# A nanobody against an archaeal DUF488 protein

The binder covered a mixed surface on its target, a DUF488 domain-containing protein from Archaea. Loop tryptophans and aliphatic side chains formed one part of it, and helices bearing a tyrosine and several charged residues formed another.

Target sequence: MQIEKTVYDKRSTSDGKRILAMRLWPRGVRKESIDLWLKDVGTNRELIKDWKAGNVTRAQYEKRYNIDMKGELQRKLVKEIADYARAGPITLLCSCKDPNTCHRSLLKTLVEAEL

Starting nanobody (VHH) sequence: QVQLVESGGGLVQAGGSLRLSCAASGFPVRFYNMAWFRRAPGKEREFVAYIRGLRGETEYTDSVKGRFTISRDHAKNTVSLQMNSLRPEDTAVYYCAKSFSFSDFDADYWGQGTRVTVSA

Predicted starting complex, target first:
């Protein structure tokens, strides 16, 4: 399971299933570049707003994202991602360039706990 | 190239059964949210059933619960709809669809449809 690519990076065979984890569809991305859109494991809009505005630290962002992922739907989706990861290569995608500045690293940790 | 081709429709008497099949090409059905929809004459297309993800989670519209069963065959790359205890109101063109999104049904590919007629 990799998180190193953005949604804008070219598909390669090593990507496996390309899973988009964003609440809104990113501009300029064609549908064929994405295998699955799991919008409900993306960072919620209020948290994105606060993060981009500099109103939360990384630690506060992580806490709020992880709380949001405890929702009933989100827990189910994390288990589904784990099933895909067991079945073959997957890539978790977001529009952010650095996976350590978005939720992809947190989502990876949540999925790994289900493996 | 993604294609969905339905088959198995026909004329059947009320109380009878039919099995619809959807042959998929260009993608493996087991990884996606797949559904059957239907369109009765003069009505809008309506949801019938889905099967999604590697866990094979299923859901049915209320009017078909207990009578219809959605399933899939990974080796044949097909999705099927077993329709039992058919009623005249089940008369419709049945469509297979693939969803682009996982938790919602947002169809990006549709089959051409297969006609089911249930006579009184």
């Amino acid at each position: 399971m990799q998180i190193e690519k953005t949604v804008y990076d070219k598909r390669s065979t090593s990507d496996g299933k390309r899973i988009l984890a964003m609440r809104l569809w990113p501009r300029g991305v064609r549908k064929e570049s994405i295998d699955l859109w799991l919008k409900d494991v993306g960072t919620n809009r209020e948290l994105i707003k606060d993060w981009k505005a500099g109103n939360v630290t990384r630690a506060q962002y992580e806490k709020r994202y992880n709380i949001d992922m405890k929702g009933e739907l989100q827990r189910k989706l994390v288990k589904e991602i784990a099933d895909y990861a067991r079945a073959g290569p997957i890539t978790l995608l977001c529009s952010c360039k650095d996976p350590n500045t978005c939720h992809r690293s947190l989502l990876k940790t949540l999925v790994e706990a289900e493996l | 190239q993604v294609q969905l081709v339905e088959s198995g429709g026909g004329l059947v008497q009320a109380g009878g059964s039919l099995r619809l099949s959807c042959a998929a090409s260009g993608f493996p059905v087991r990884f996606y949210n797949m559904a059957w929809f239907r369109r009765a004459p003069g009505k809008e297309r309506e949801f019938v059933a889905y099967i999604r993800g590697l866990r094979g989670e299923t859901e049915y519209t209320d009017s078909v619960k207990g009578r219809f069963t959605i399933s899939r065959d990974h080796a044949k790359n097909t999705v099927s709809l077993q329709m039992n205890s058919l009623r005249p109101e089940d008369t419709a063109v049945y469509y297979c669809a693939k969803s682009f999104s996982f938790s919602d049904f947002d169809a990006d590919y549709w089959g051409q449809g297969t006609r089911v007629t249930v006579s009184a």

All structures and binding outcomes described here were predicted by computer, and none was measured.

The nanobody used all three of its binding loops. CDR1 lay near target K17, L36 and Y84, CDR2 faced the helical stretch around target E80 and D83, and CDR3 ran alongside target W37. Each mutant was made from the running best, initially the starting design, and compared with it.

## Aromatic and charged contacts across the three loops

The first mutant combined Y32H, S101M and F102D. Binder Y32 had touched target L36, and S101 had touched target W37. F102 had rested against target L38, L77 and E80, its backbone hydrogen-bonded to that of W37. Predicted binding fell sharply, and the complex could not be modelled reliably. Placing a carboxylate beside leucines and a glutamate may have been costly, although its effect was not isolated.

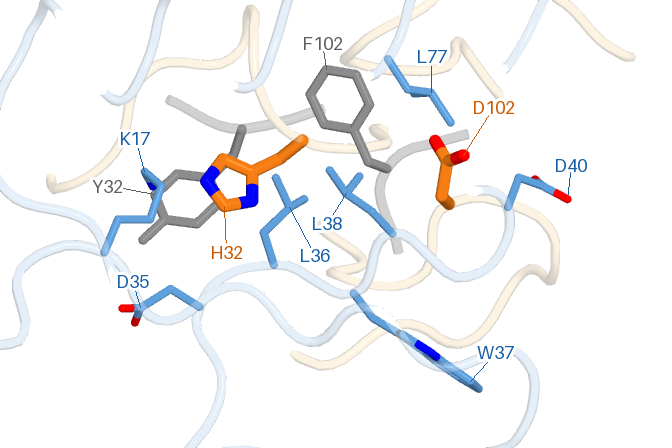
F102D and Y32H near target residues including L36, W37, L38 and L77, with old side chains gray, new ones orange and target residues blue. Only one of the repeated predictions is pictured each time, with dashes for its possible hydrogen bonds; the discussion ignores those that don't recur across predictions.

R52Y and R55K replaced two CDR2 arginines. R52 had sat near the like charge of target K76, while R55 had touched target E80 and formed a salt bridge with D83, close to R86. Modelled with the target, this mutant seemed a much weaker binder, and its position was uncertain. Lysine preserved the charge at 55, so keeping that charge was apparently not enough.

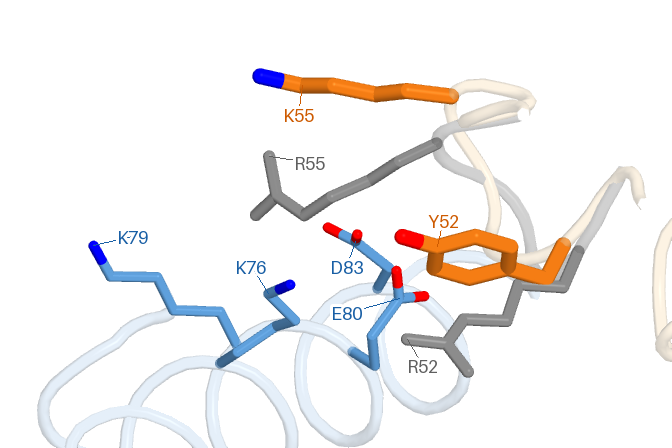
R55K and R52Y laid onto the earlier pose, beside target K76, K79, E80 and D83.

F31R and F100Q exchanged two rings for polar side chains. Binder F31 had lain against target K17 and Y84, with a backbone hydrogen bond to Y84, and F100 had nestled among target W25, K31, I34 and W37. The predicted hold on the target became far looser. No dependable structure emerged, but lost nonpolar contact at either site could explain the result.

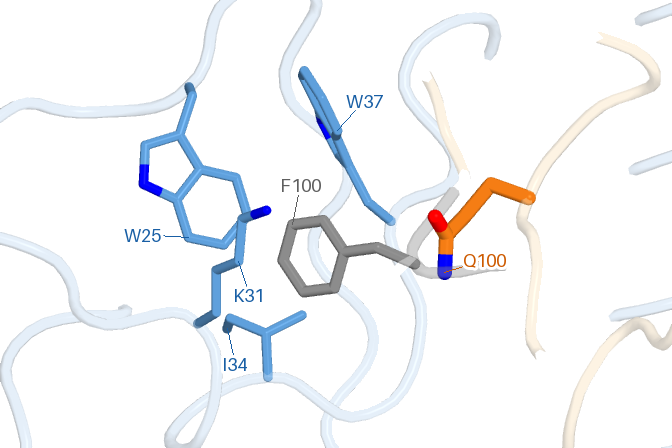
F100Q laid onto the earlier pose, among target W25, K31, I34 and W37.

F31L, E57Q and S101L altered all three loops. On the target, F31 had contacted K17 and Y84, E57 had formed a salt bridge with K76, and S101 had touched W37. The prediction was a steep drop in binding. Without a trustworthy model of the complex, the loss could not be traced to any one mutation.

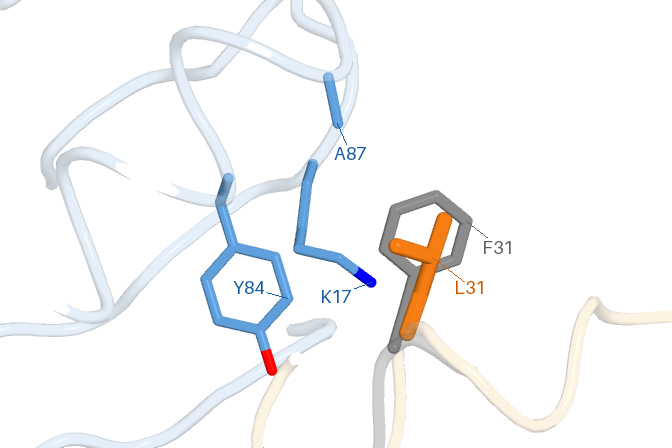
F31L beside target K17, Y84 and A87.

The next mutant carried R52S, G53N and F102V. R52 had been near target K76, G53 had grazed target E80 and Y84, and F102 had covered target L38, L77 and E80. The modelled mutant appeared to bind far more weakly and had no well-defined placement. Valine may have been too short, or asparagine may have disturbed a loop shape that glycine allowed.

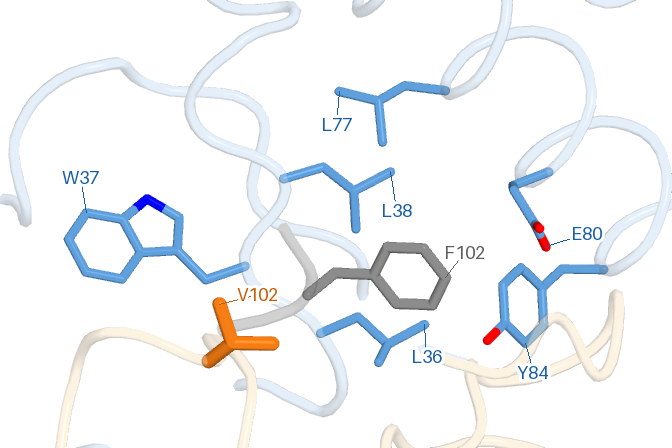
F102V laid onto the earlier pose, with target L36, W37, L38, L77, E80 and Y84.

R52E and R55K reversed the charge near target K76 and replaced the arginine paired with target D83. The computed grip was much looser, and the binding geometry was unresolved. Glutamate might seem a good partner for K76, but the acidic target E80 was also nearby. Alternatively, R55K, shared with the earlier CDR2 pair, could have caused both losses.

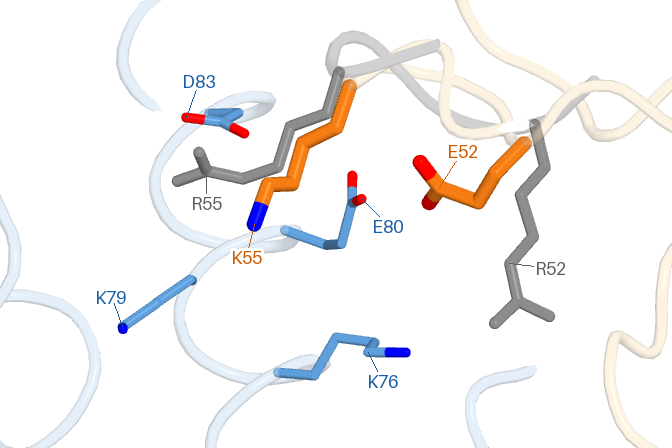
R55K and R52E laid onto the earlier pose, beside target K76, K79, E80 and D83.

F100D changed only the CDR3 ring that sat among target W25, K31, I34 and W37. Predicted binding dropped steeply. Although the new contacts could not be established, this loss belonged to a single position. A largely nonpolar site would probably repay little of the cost of stripping water from a short, charged aspartate.

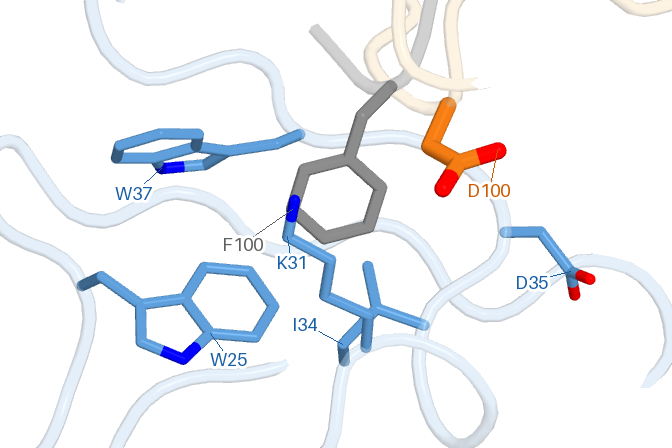
F100D laid onto the earlier pose, among target W25, K31, I34, D35 and W37.

## CDR2 and the helical face

E57I replaced the binder glutamate that had formed a salt bridge with target K76. In the modelled complex this mutant seemed a stronger binder, and it became the running best. I57 leaned against target E80, which lost its contact with binder R55 and gained a salt bridge with binder R52. In CDR3, S103 gained contact with target K39 and a hydrogen bond to the backbone of D40. Removing a negative charge near E80 plausibly outweighed the lost pairing with K76, since exposed salt bridges often contribute little.

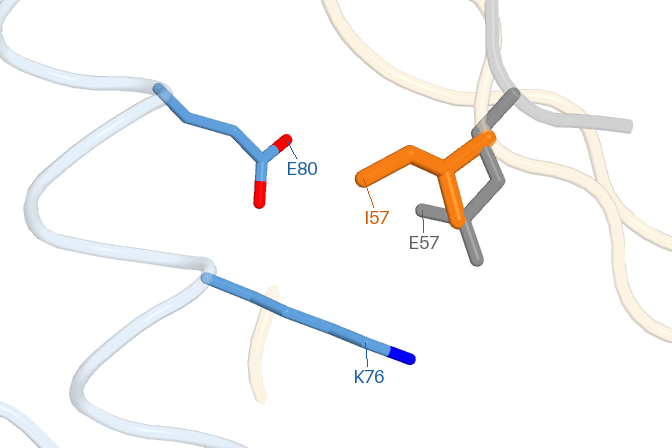
E57I beside target K76 and E80.

L54V shortened the binder side chain lying against target D83 and Y84. The predicted hold loosened, so leucine stayed. Valine reached the same residues, and binder Y32 gained contact with target D35, but binder F100, S101 and S103 lost their packing against target I34, W37 and D40, respectively. The shorter, beta-branched side chain may have shifted how the whole nanobody sat.

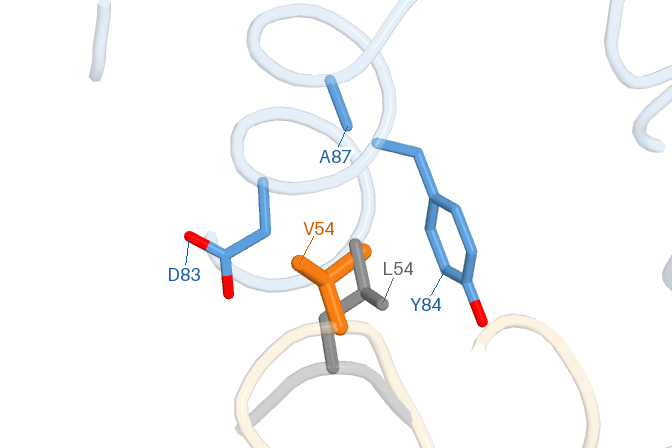
L54V beside target D83, Y84 and A87.

## CDR3 and the surface around target W37

F102I replaced a ring that now touched target L36, L38, L77, E80 and Y84. Predicted binding went down, and the mutant was set aside. Isoleucine kept the backbone hydrogen bond with target W37 but packed only against L38. Binder F100 also lost target I34, and S103 lost its bond to the backbone of target D40. In this version of the loop, isoleucine apparently could not span the surface the ring had covered.

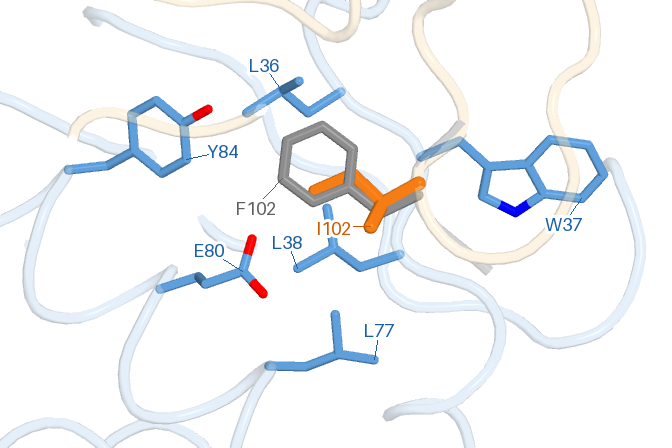
F102I among target L36, W37, L38, L77, E80 and Y84.

R52K and D106Q came together. Binder R52 had been paired with target E80, whereas D106 had only brushed target W37. The mutant appeared far weaker in modelling, with no reliable orientation on the target. Lysine may have failed to reproduce the hydrogen-bonding geometry of arginine, though an effect of D106Q on CDR3 was also possible.

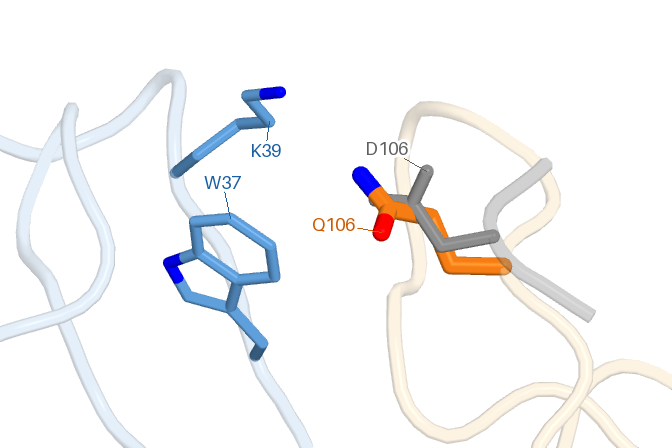
D106Q near target W37 and K39.

S101T, F102G and D104P altered the middle of CDR3. S101 had touched target W37, F102 had filled the patch around target L38 and L77, and D104 had formed a salt bridge with target K39. The expected hold was far looser. T101 still met W37, but G102 only skimmed the surface and P104 made no lasting contact. Binder F31 lost its packing against target K17 and Y84, and its backbone hydrogen bond moved from Y84 to K17. Binder R52 approached the like charge of target K76. Removing the ring while changing backbone flexibility may have unsettled the wider interface.

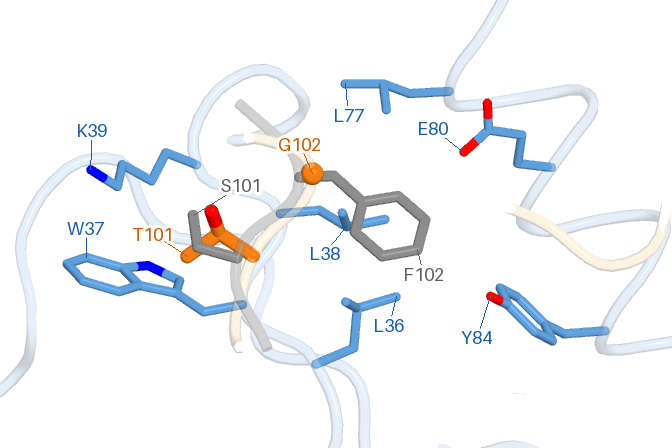
F102G and S101T with target residues including W37, L38, L77 and Y84.

F102T, S103D and F105Y followed. F102 had occupied the same patch, S103 had touched target K39 and hydrogen-bonded to D40, and F105 had lacked a consistent partner. Computed binding fell a long way, leaving no credible arrangement to inspect. A smaller, polar residue at 102 and a new negative charge beside target D40 were both plausible causes.

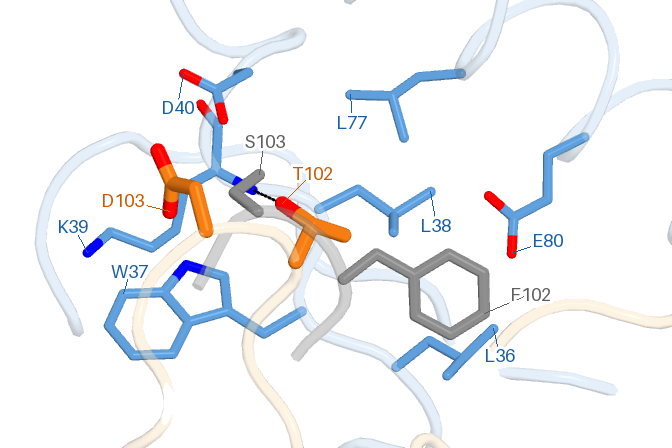
F102T and S103D with target residues including W37, L38, K39 and D40.

D104P, F105D and A107V changed the later part of CDR3. Of the old residues, only D104 had engaged the target steadily, through its salt bridge with K39. Modelled in complex, the mutant seemed a stronger binder, and all three mutations joined E57I in the running best. None of the new residues made a persistent target contact. Binder F100 lost its packing against target I34, S103 lost that against target K39, and F102 lost its backbone bond with target W37. The contacts therefore did not explain the gain, which might have come from a change in the loop's preferred shape.

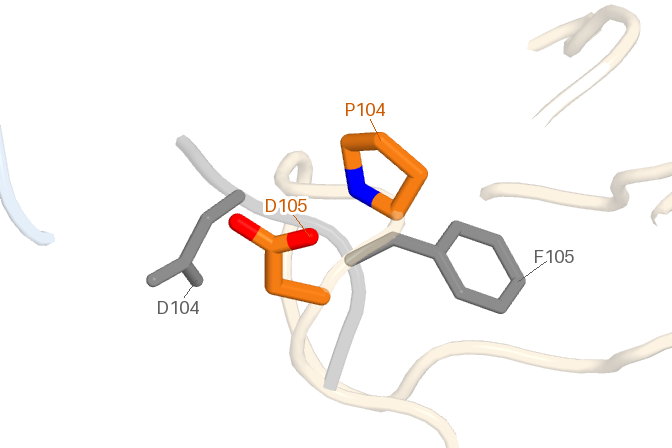
D104P and F105D, with the old binder laid onto the new pose and no target residue close enough to draw.

## Contacts with target D35 and D83

Y32K and R55W were tried together. Binder Y32 now rested against target D35, while R55 lay against target D83 and formed a salt bridge with it, near R86. The predicted grip became much looser, and the nanobody could not be placed with confidence. The loss of either the tyrosine ring or the salt bridge could have contributed.

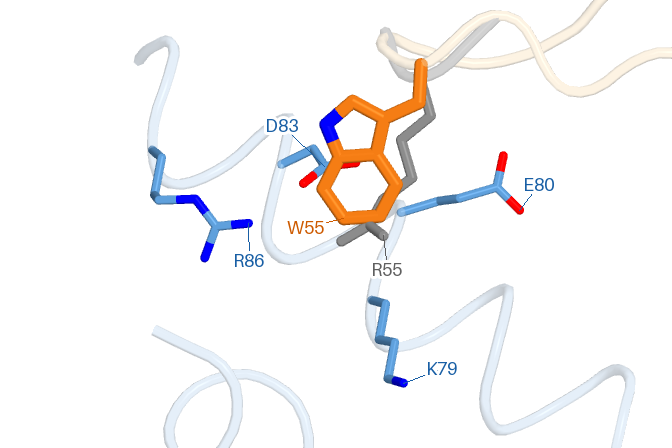
R55W laid onto the earlier pose, beside target K79, E80, D83 and R86.

R55Y changed only the arginine paired with target D83. The prediction was again a large fall in binding, with no dependable geometry. This single mutation suggested that the salt bridge was worth more than any relief from repulsion by target R86, a reading consistent with the losses in all the other mutants lacking R55.

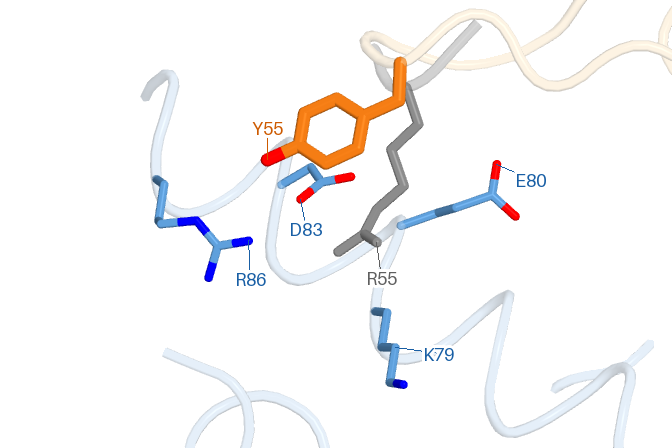
R55Y laid onto the earlier pose, beside target K79, E80, D83 and R86.

## The middle of CDR3

S101T and F102I were combined. In the running best, S101 touched target W37, and F102 contacted target L36, L38, L77, E80 and Y84. The modelled mutant appeared to bind more strongly, and both mutations were kept. T101 stayed against W37, I102 had no stable target contact, and binder F100 lost a backbone hydrogen bond with W37. Elsewhere, binder Y32 gained contact with target K17 and a hydrogen bond to D35, while binder R52 settled against target E80. Because F102I alone had lowered predicted binding, its effect probably depended on T101, the altered residues later in CDR3, or both.

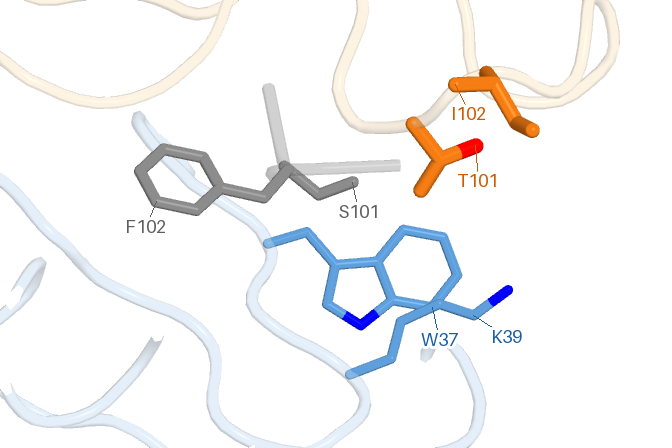
F102I and S101T near target W37 and K39, with the old binder laid onto the new pose.

## The interface as a whole

The best design overall carried E57I, S101T, F102I, D104P, F105D and A107V. It was predicted to bind far better than the starting design, and its interface was modelled with confidence.

Final sequence: QVQLVESGGGLVQAGGSLRLSCAASGFPVRFYNMAWFRRAPGKEREFVAYIRGLRGITEYTDSVKGRFTISRDHAKNTVSLQMNSLRPEDTAVYYCAKSFTISPDDVDYWGQGTRVTVSA

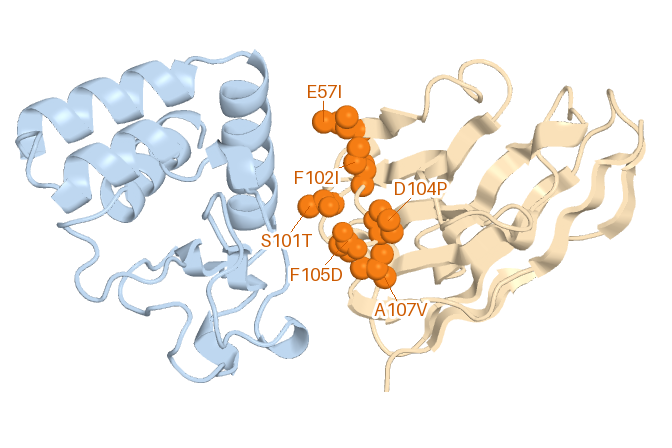
The whole final complex, with the target pale blue, the binder pale orange and side chains that differ from the start as orange spheres.

The predictions favored a large nonpolar ring at binder position 100, where phenylalanine lay among target W25, K31, I34, L36 and W37. On the helical face they favored arginine at 55 for target D83, leucine over valine at 54 for target D83 and Y84, and isoleucine over glutamate at 57 beside target E80. The best design also retained R52 paired with target E80, F31 against target K17 and Y84, and Y32 against target K17 and D35, although none of these three was mutated alone.

Preferences in the rest of CDR3 depended on context. Phenylalanine was favored over isoleucine at 102 in the original loop, whereas I102 was favored as a pair with T101 once P104, D105 and V107 were present. In that loop, binder T101 and D106 touched target W37, and the backbone of V107 hydrogen-bonded to target K31.

The changes to avoid, according to the predictions, were a charged or polar residue at 100 and the replacement of arginine at 55. Mutants with small or polar residues at 102 also fared badly, though always alongside other mutations. Overall, the models favored nonpolar cover for the target's tryptophans and Y84, with arginines facing the acidic side chains of its helix.